Designing a nanobody against an OspG kinase domain protein

A phenylalanine sits on a helix of our target, with glutamates close by on either side, so a binder arriving here meets a greasy ring amid negative charge. The target is the Kinase OspG kinase domain-containing protein from Kosakonia, possibly just one domain of it, and our binder is a nanobody of 122 residues.

Here is the target sequence: MYAYKKPAQPTTPSARQEPEEEAPARKHSVLRRAFERIISPFRRRSSQAKSGAGSDAHERYRKTENLIATGSIGSVYHYDDEYVMKDYSGIVDPDRKGRLRSAMNNAAAFNRLYGAGSANVMMRKTANPLQKAVSVKLRRISGASLADILAQGNIGLAEKAVARYAKGDVATQLAKKLELAGVDHNDINLGNILYDPQTDSFSLIDFDDSHLNPPGVPLNEFMVEELVRKINYYFRTFTREVNALKQA

Here is the starting nanobody: QVQLAESGGGLVQAGGSLRLSCAASGRTSDITSMGWFRQAPGKERDFVAGIKVSSGRTYYADSVKGRFTITRDNYKNTLYLQMDSLKPEDTAVYYCKGFVLDEERPDHYSVWGQGTLVTVSS

Folding the sequences together gives this model.
């Protein structure tokens, strides 16, 4: 029953947000399949077809057929046409705040980059009533990750992405968005850069490890230059891998 | 691998000076940039100063311009932060960060030191 909203999230002091039942599910996201392999080099967690604690519409998304990606930090599920849900692994420890901090970083950065209401932190119950876990409901970002494009061997899509990168200042444009949002991503890699062939554009995702400046404070020039360098590095890596695929 | 170790923190009176060091070891030739960051109690980690290894170009947060000087000794692979005219609001744990690009192993990553505490008493 994840269609049912929770207006006052315990971890978000903002009294924002209301209607949850939104745009109908349009289509299962084709993203994220390689997501687990990039952010977690190890196993793909085979979530047994275990539904959560109940048939709550807010939690119906946790089914095997909705699973997009699994990693050491959590699992991403299709929620509807407009949203995905990231379920962070483990319980929230009030003293350490581990996964809660990651979820809060991700949601806050996401909202700065993609608009208020694009991400919501949600607490979920576990079997132990003294323990909570955390999820983030995230607006779906269109496109496939560069890692997924390589893993699928989709040379046609890969060549479109390479051609778009070659035409312009993609790294500078992405770094400018981060600069204005005051978000130092900290985890830029092929799995966190999405390419959307419909708009011929790139987007960044997965801000779990990000550092956020105070609201309204842009990143400084030194950090922007390092972001540009890192983004360009991964695009050069992507281009080399695409060329290798073409010659195989 | 690159490892970073900070030293030189301590207690100092306002108006005083302190010099922090960050010794880099391992594959230090892969370091492209280095910087100093600080985290005051209850606050976020903030940028202080940075240096590009190849050009020597330096960058400073507005709050420290004219008071702090970042330098790097290429022979010792050591980054320095000379902090003059210290204020109580400079009290923080100071971290060294290295930006590493290994083109032979396709990876671009950052490494942090353990931090060194600077306390500026009024």
């Amino acid at each position: 029953m994840y269609a049912y909203k929770k207006p006052a999230q315990p971890t978000t002091p903002s009294a924002r947000q209301e209607p949850e039942e939104e745009a109908p599910a349009r289509k299962h996201s084709v993203l994220r399949r390689a997501f687990e392999r990039i952010i977690s080099p190890f196993r793909r967690r085979s979530s047994q077809a275990k539904s959560g604690a109940g048939s709550d519409a807010h939690e119906r998304y946790r089914k095997t057929e909705n699973l997009i990606a699994t990693g050491s930090i959590g699992s991403v599920y299709h929620y509807d046409d407009e949203y995905v849900m990231k379920d962070y692994s483990g319980i929230v420890d009030p003293d350490r705040k581990g996964r809660l901090r990651s979820a809060m970083n991700n949601a806050a950065a996401f909202n700065r980059l993609y608009g208020a209401g694009s991400a919501n932190v949600m607490m979920r119950k576990t079997a132990n009533p003294l323990q909570k876990a955390v999820s983030v409901k995230l607006r779906r970002i269109s496109g496939a990750s560069l890692a997924d494009i390589l893993a699928q061997g989709n040379i046609g899509l890969a060549e479109k992405a390479v051609a778009r990168y070659a035409k312009g200042d993609v790294a500078t444009q992405l770094a400018k968005k981060l600069e204005l949002a005051g978000v130092d991503h900290n985890d830029i890699n092929l799995g966190n850069i999405l390419y959307d062939p419909q708009t011929d554009s790139f987007s960044l995702i997965d801000f779990d490890d990000s550092h956020l400046n105070p609201p309204g404070v842009p990143l400084n020039e030194f950090m922007v230059e390092e972001l540009v360098r890192k983004i360009n590095y991964y695009f050069r890596t992507f281009t080399r891998e695409v060329n290798a695929l073409k010659q195989a | 691998q690159v490892q970073l170790a900070e030293s030189g923190g301590g207690l100092v009176q306002a108006g005083g000076s302190l010099r922090l060091s960050c010794a880099a070891s391992g594959r230090t030739s892969d370091i492209t940039s280095m910087g100093w960051f600080r985290q005051a109690p209850g606050k976020e980690r903030d940028f202080v100063a940075g240096i590009k290894v190849s050009s020597g170009r330096t960058y400073y947060a507005d709050s420290v311009k004219g008071r702090f000087t970042i330098t790097r000794d290429n022979y010792k692979n050591t980054l320095y932060l000379q902090m003059d005219s210290l204020k109580p609001e400079d009290t923080a744990v100071y971290y060294c960060k290295g930006f590493v690009l290994d083109e032979e192993r396709p990876d671009h990553y950052s490494v942090w030191g353990q931090g060194t505490l600077v306390t500026v008493s009024s």

Believable as they may be, all the structures and binding effects here are computed, not measured. Residues are numbered sequentially along each chain, without an antibody numbering scheme. Each round mutates the best design so far, which we call the reference.

That phenylalanine is the target's Phe222, and at the start the binder surrounds it with Ser33, Phe47, Lys52, Tyr59 and Phe99. Lys52 and Arg57 in the binder's CDR2 between them pair with the target's Glu221, Glu225 and Glu226, while CDR3 reaches along to the target's Lys230, Tyr233 and Tyr234.

Round one combines G50W and K52E in CDR2 with P106W in CDR3. Gly50 grazes the target's Phe222, Lys52 forms salt bridges with the target's Glu225 and Glu226, and the backbone of Pro106 hydrogen-bonds to the target's Tyr233. The variant is predicted to bind more weakly, and it cannot be placed reliably on the target. Putting a glutamate beside two others plausibly turns attraction into repulsion, though either bulky tryptophan could also be responsible.

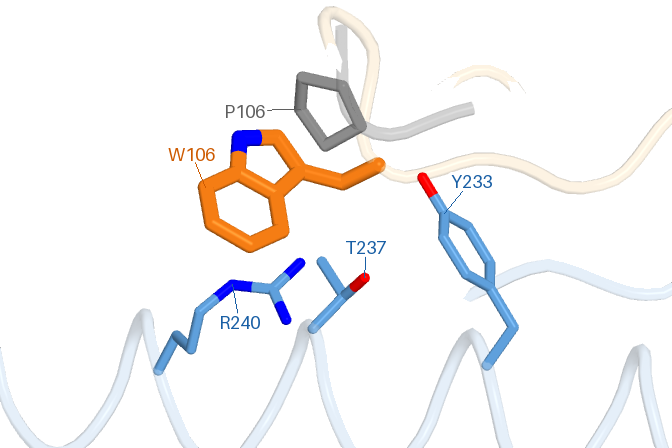
P106W is shown near the target's Tyr233, Thr237 and Arg240, with the old side chain gray, the new one orange and target residues blue. Dashes in these pictures mark polar contacts in a single prediction; some don't hold up in repeat predictions, and the text doesn't count them.

Round two brings G35V in CDR1, with F99I and H108Y in CDR3. Gly35 has no lasting contact, Phe99 lies against the target's Phe222, Met223 and Glu226, and His108 meets the target's Lys230 and Tyr233 while its backbone bonds to Tyr234. The modelled interface improves, and this becomes the reference. In a shifted pose, Val35 and Ile99 both touch the target's Phe222. Tyr108 hydrogen-bonds to the target's Glu226 and Arg229 and rests against Arg229, Lys230, Tyr233 and Tyr234. A larger ring with a hydroxyl seems suited to this charged and aromatic stretch, but we cannot divide the credit among the three mutations.

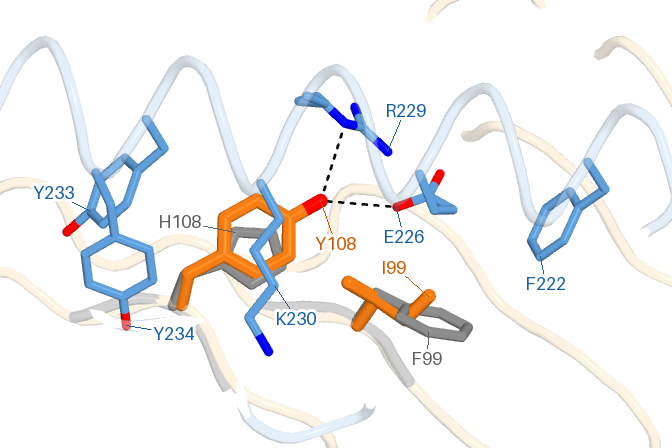
H108Y and F99I appear with the target's Phe222, Glu226, Arg229, Lys230, Tyr233 and Tyr234.

Round three makes L101Y in CDR3, where the leucine leans on the target's Tyr233. The result is expected to be a far weaker binder, so the leucine stays. With no trustworthy pose, we can only suppose that a long, rigid ring fits poorly in the space the leucine occupies.

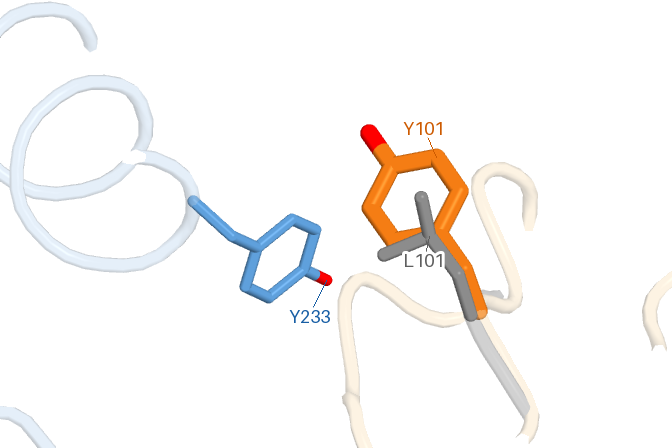
L101Y is drawn beside the target's Tyr233.

In round four the mutation is K52R. The lysine touches the target's Phe222 and pairs with Glu225 and Glu226, close to the like charge of the target's Arg229. This variant outperforms the reference in silico and replaces it. Arg52 keeps those contacts and now also lies against Arg229. Its flat guanidinium group may help, since it can span neighbouring carboxylates and stack with another arginine when acids offset the charge. The pose moves too: the binder's Glu103 gains a salt bridge to the target's Arg240, its Trp112 meets the target's Pro7, and its Thr32 loses a hydrogen bond to Arg229. The benefit therefore need not be wholly local.

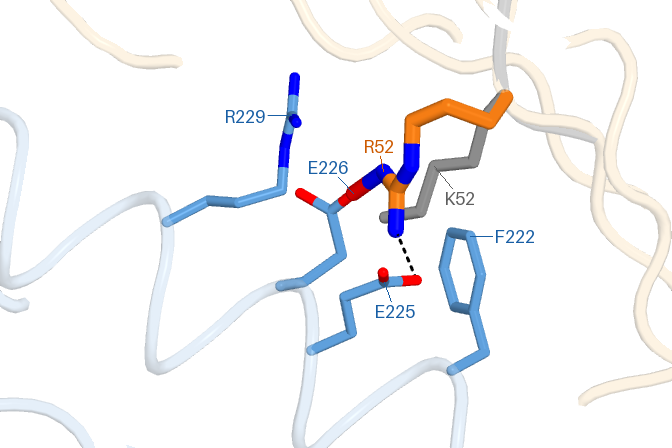
K52R is shown among the target's Phe222, Glu225, Glu226 and Arg229.

Round five tries I99L, at a CDR3 residue that touches the target's Phe222 and Glu226. By the score the variant is inferior, and we keep isoleucine. Leu99 still reaches Glu226 but loses Phe222, and the binder shifts, gaining some contacts while giving up those to the target's Arg240 and Pro7. The two side chains are isomers, so shape is the likely issue, with isoleucine branching closer to the backbone.

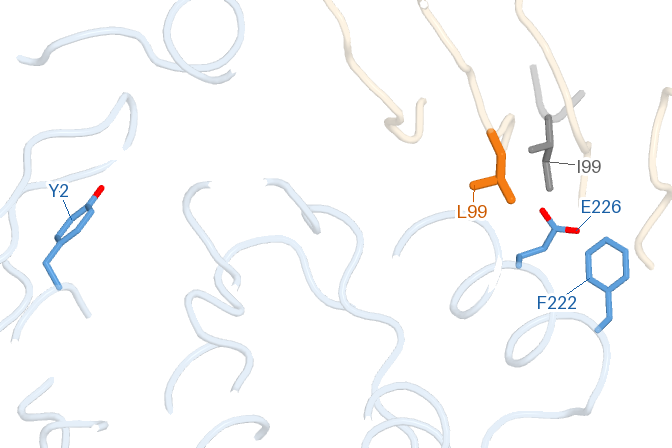
I99L appears with the target's Tyr2, Phe222 and Glu226.

Round six changes CDR3 with R105E, P106V and S110T. Arg105 brushes the target's Ala23 and Pro24, Pro106 sits against the target's Tyr233 and Thr237, and Ser110 has no consistent partner. The modelled interface deteriorates sharply, and all three are dropped. Val106 keeps Thr237 but not Tyr233, while Glu105 and Thr110 make only glancing contacts. As the pose shifts, the binder's Ser33 and Ile99 come away from the target's Phe222. Losing proline's rigidity or reversing a charge could rearrange the loop, but neither effect is isolated.

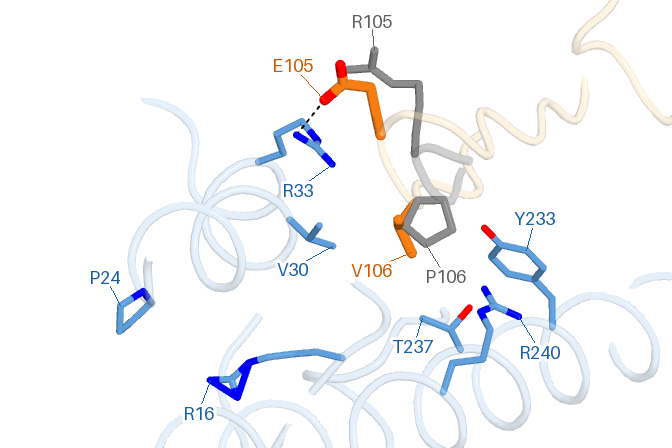
R105E and P106V are drawn with target residues including Pro24, Val30, Arg33, Tyr233 and Thr237.

Round seven makes S110V alone, replacing that same unpartnered serine. The variant is predicted to bind much more tightly and becomes the reference. Val110 settles against Asn186 in a target loop, and the nanobody adopts a different pose. A small nonpolar branch may offer a surface that serine lacks. That contact hardly explains so large a gain, however, and the repositioning probably contributes.

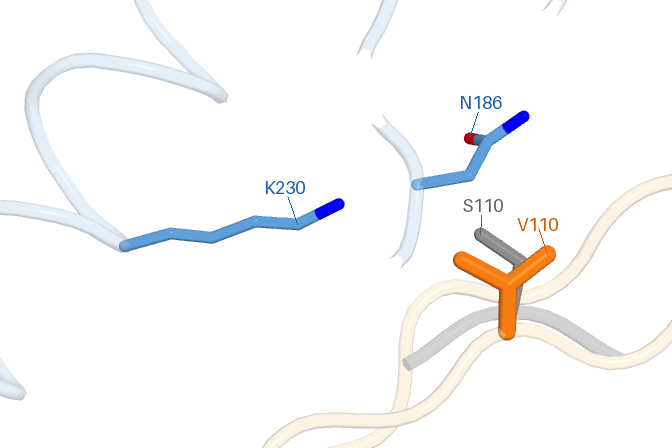
S110V is shown with the target's Asn186 and Lys230.

Round eight introduces G50P in CDR2, where the glycine only skims the target's Phe222. In silico it underperforms badly, and glycine stays. Pro50 does press against Phe222, but the pose shifts and the binder's framework residue Phe47 loses its hold on that ring. Proline may be displacing a better contact, or straining a backbone that needs glycine's freedom.

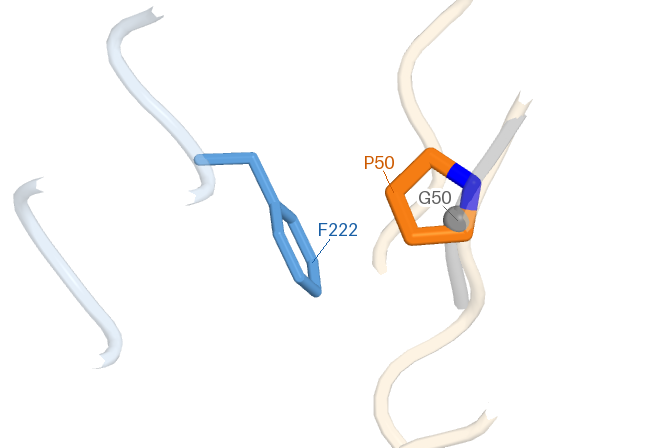
G50P appears beside the target's Phe222.

For round nine we have Y108N. In the current pose, this tyrosine lies against the target's Lys230, Tyr233 and Tyr234, with a backbone hydrogen bond to Tyr234. Predicted binding is much weaker, so the reference stands. Asn108 makes only a faint contact with the target's Asp187, and the binder's Asp107 loses its hydrogen bond to Tyr234 as well. A short polar amide apparently cannot replace a broad ring on this surface.

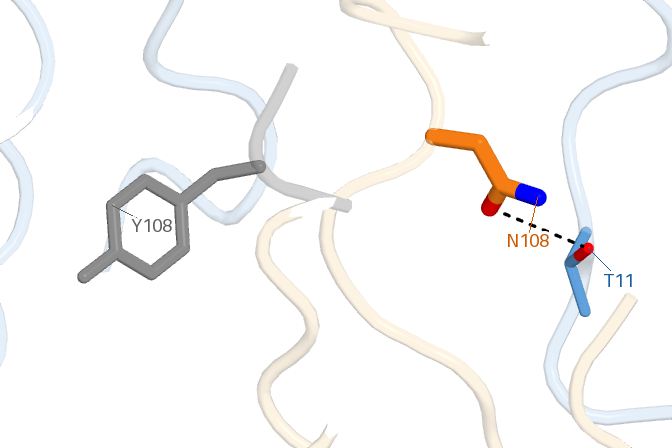
Y108N is drawn with the target's Thr11.

Round ten is S33A in CDR1, whose serine hydrogen-bonds to the target's Glu226. This design is far inferior by the score and is set aside. Ala33 touches the target's Phe222, but the hydrogen bond is gone, and in the shifted pose the binder's Val110 leaves the target's Asn186. The serine hydroxyl probably helps hold the whole nanobody in register.

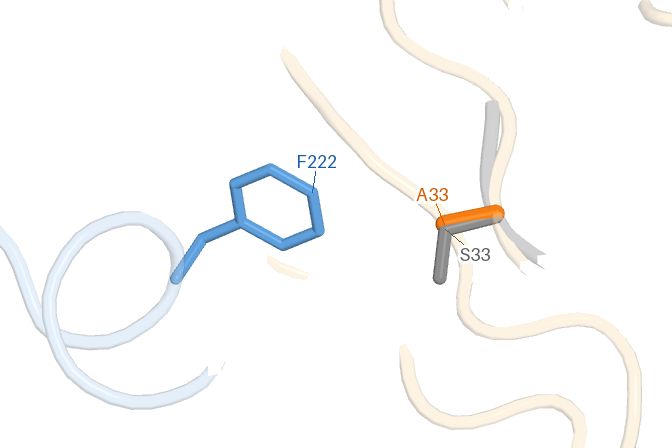
S33A is shown next to the target's Phe222.

Round eleven makes E103Q in CDR3, at a glutamate that now merely grazes the target's Tyr233. Predicted binding is essentially unchanged, and we keep the reference. The pose moves, leaving Gln103 in light contact with the target's Gln17 and Glu18. The earlier salt bridge to the target's Arg240 is already absent from the reference, which may be why this charge matters so little.

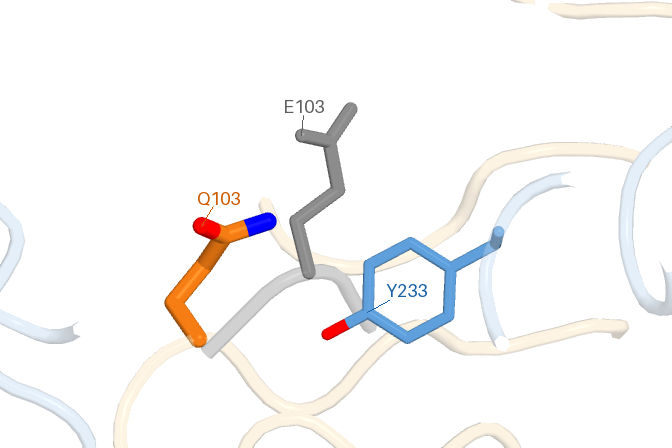
E103Q appears with the target's Tyr233.

Round twelve combines S33A, V53I and P106G. Ser33 bonds to the target's Glu226, Val53 in CDR2 has no regular contact, and Pro106 rests on the target's Tyr233. We get what is expected to be a much weaker binder, with no dependable pose, and discard it. S33A is costly even alone and could account for this, although glycine may also loosen CDR3.

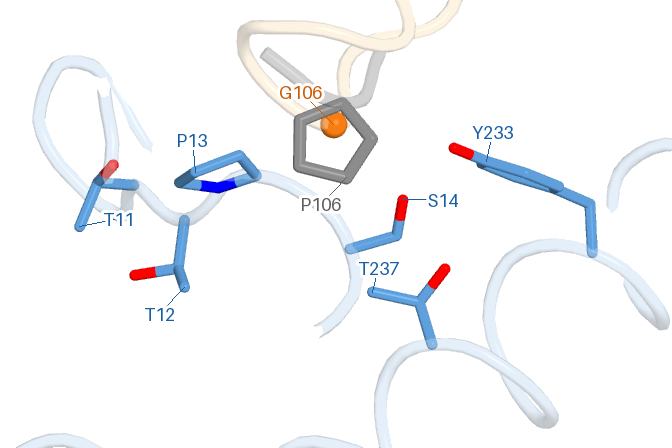
P106G is drawn with the target's Thr11 through Ser14, Tyr233 and Thr237.

Round thirteen takes V53I by itself, changing the valine that has no steady partner on the target. The variant performs about the same in silico and is not carried forward. Although the pose shifts, Ile53 finds no partner either. This suggests that the loss in round twelve comes mainly from one or both of the other mutations.

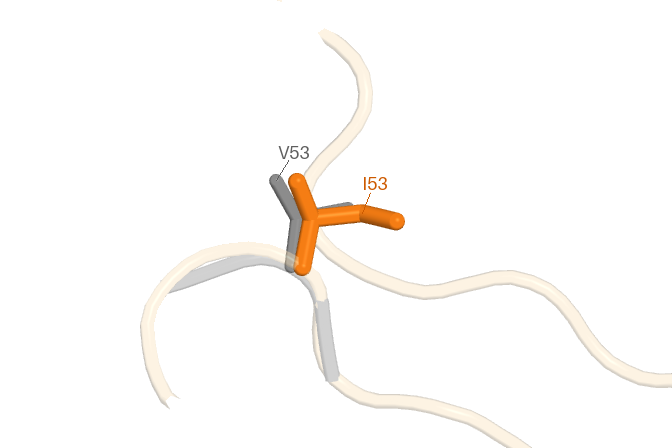
V53I is shown with no target residue near enough to draw.

Round fourteen brings R52W, R105K and Y108R. Arg52 pairs with the target's Glu225 and Glu226, Arg105 brushes the target's Thr11, and Tyr108 covers the target's Lys230, Tyr233 and Tyr234. The variant underperforms by a wide margin in silico, and its placement is too uncertain to read contacts from. Tryptophan cannot form salt bridges, and Arg108 would bring positive charge toward Lys230. Both are plausible causes, but this round cannot separate them.

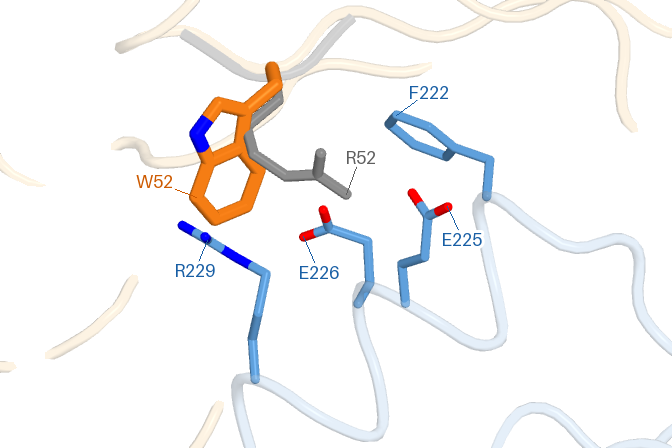
R52W appears among the target's Phe222, Glu225, Glu226 and Arg229.

The best design is therefore the one from round seven, carrying G35V, K52R, F99I, H108Y and S110V. It is predicted to bind far more tightly than the start, and its interface is modelled with confidence.

Here is its sequence: QVQLAESGGGLVQAGGSLRLSCAASGRTSDITSMVWFRQAPGKERDFVAGIRVSSGRTYYADSVKGRFTITRDNYKNTLYLQMDSLKPEDTAVYYCKGIVLDEERPDYYVVWGQGTLVTVSS

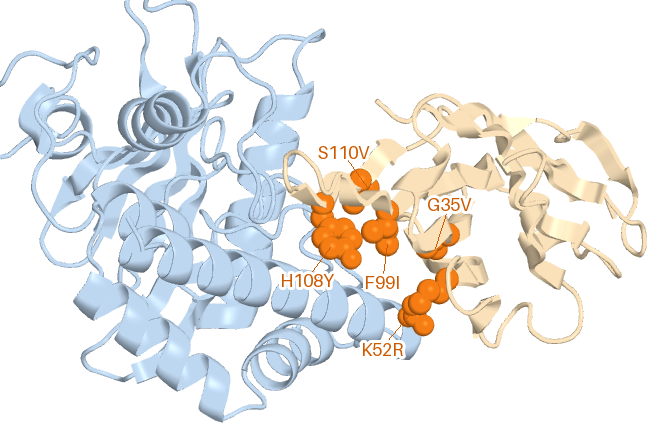
The whole final complex has the target in pale blue and the binder in pale orange, with side chains that differ from the start as orange spheres.

So what does this target want? Around its Phe222, the predictions favor aromatic cover from the binder's Phe47 and Tyr59, with glycine preferred to proline at binder position 50. For the target's Glu221, Glu225 and Glu226, they favor positive charge and hydrogen-bond donors, supplied by the binder's Arg52, Arg57 and Ser33, with isoleucine preferred to leucine nearby at position 99. The target's Lys230, Tyr233 and Tyr234 suit a broad aromatic ring at binder position 108, supported by the binder's Leu101, Pro106 and Asp107. In the target's loops, Asn186 suits the binder's small nonpolar Val110, Asp184 pairs with the binder's Lys97, and His211 meets the binder's Arg45. The roles of binder positions 45, 47, 57, 59, 97 and 107 rest on modelled contacts alone, since no round mutates them.

The predictions tolerate conservative changes at binder positions 53 and 103. They disfavor removing the hydroxyl at 33, placing proline at 50 or tyrosine at 101, and shrinking the ring at 108 to an amide. With less certainty, because those mutations come in groups, they also argue against giving up the positive charge at 52 or the proline at 106.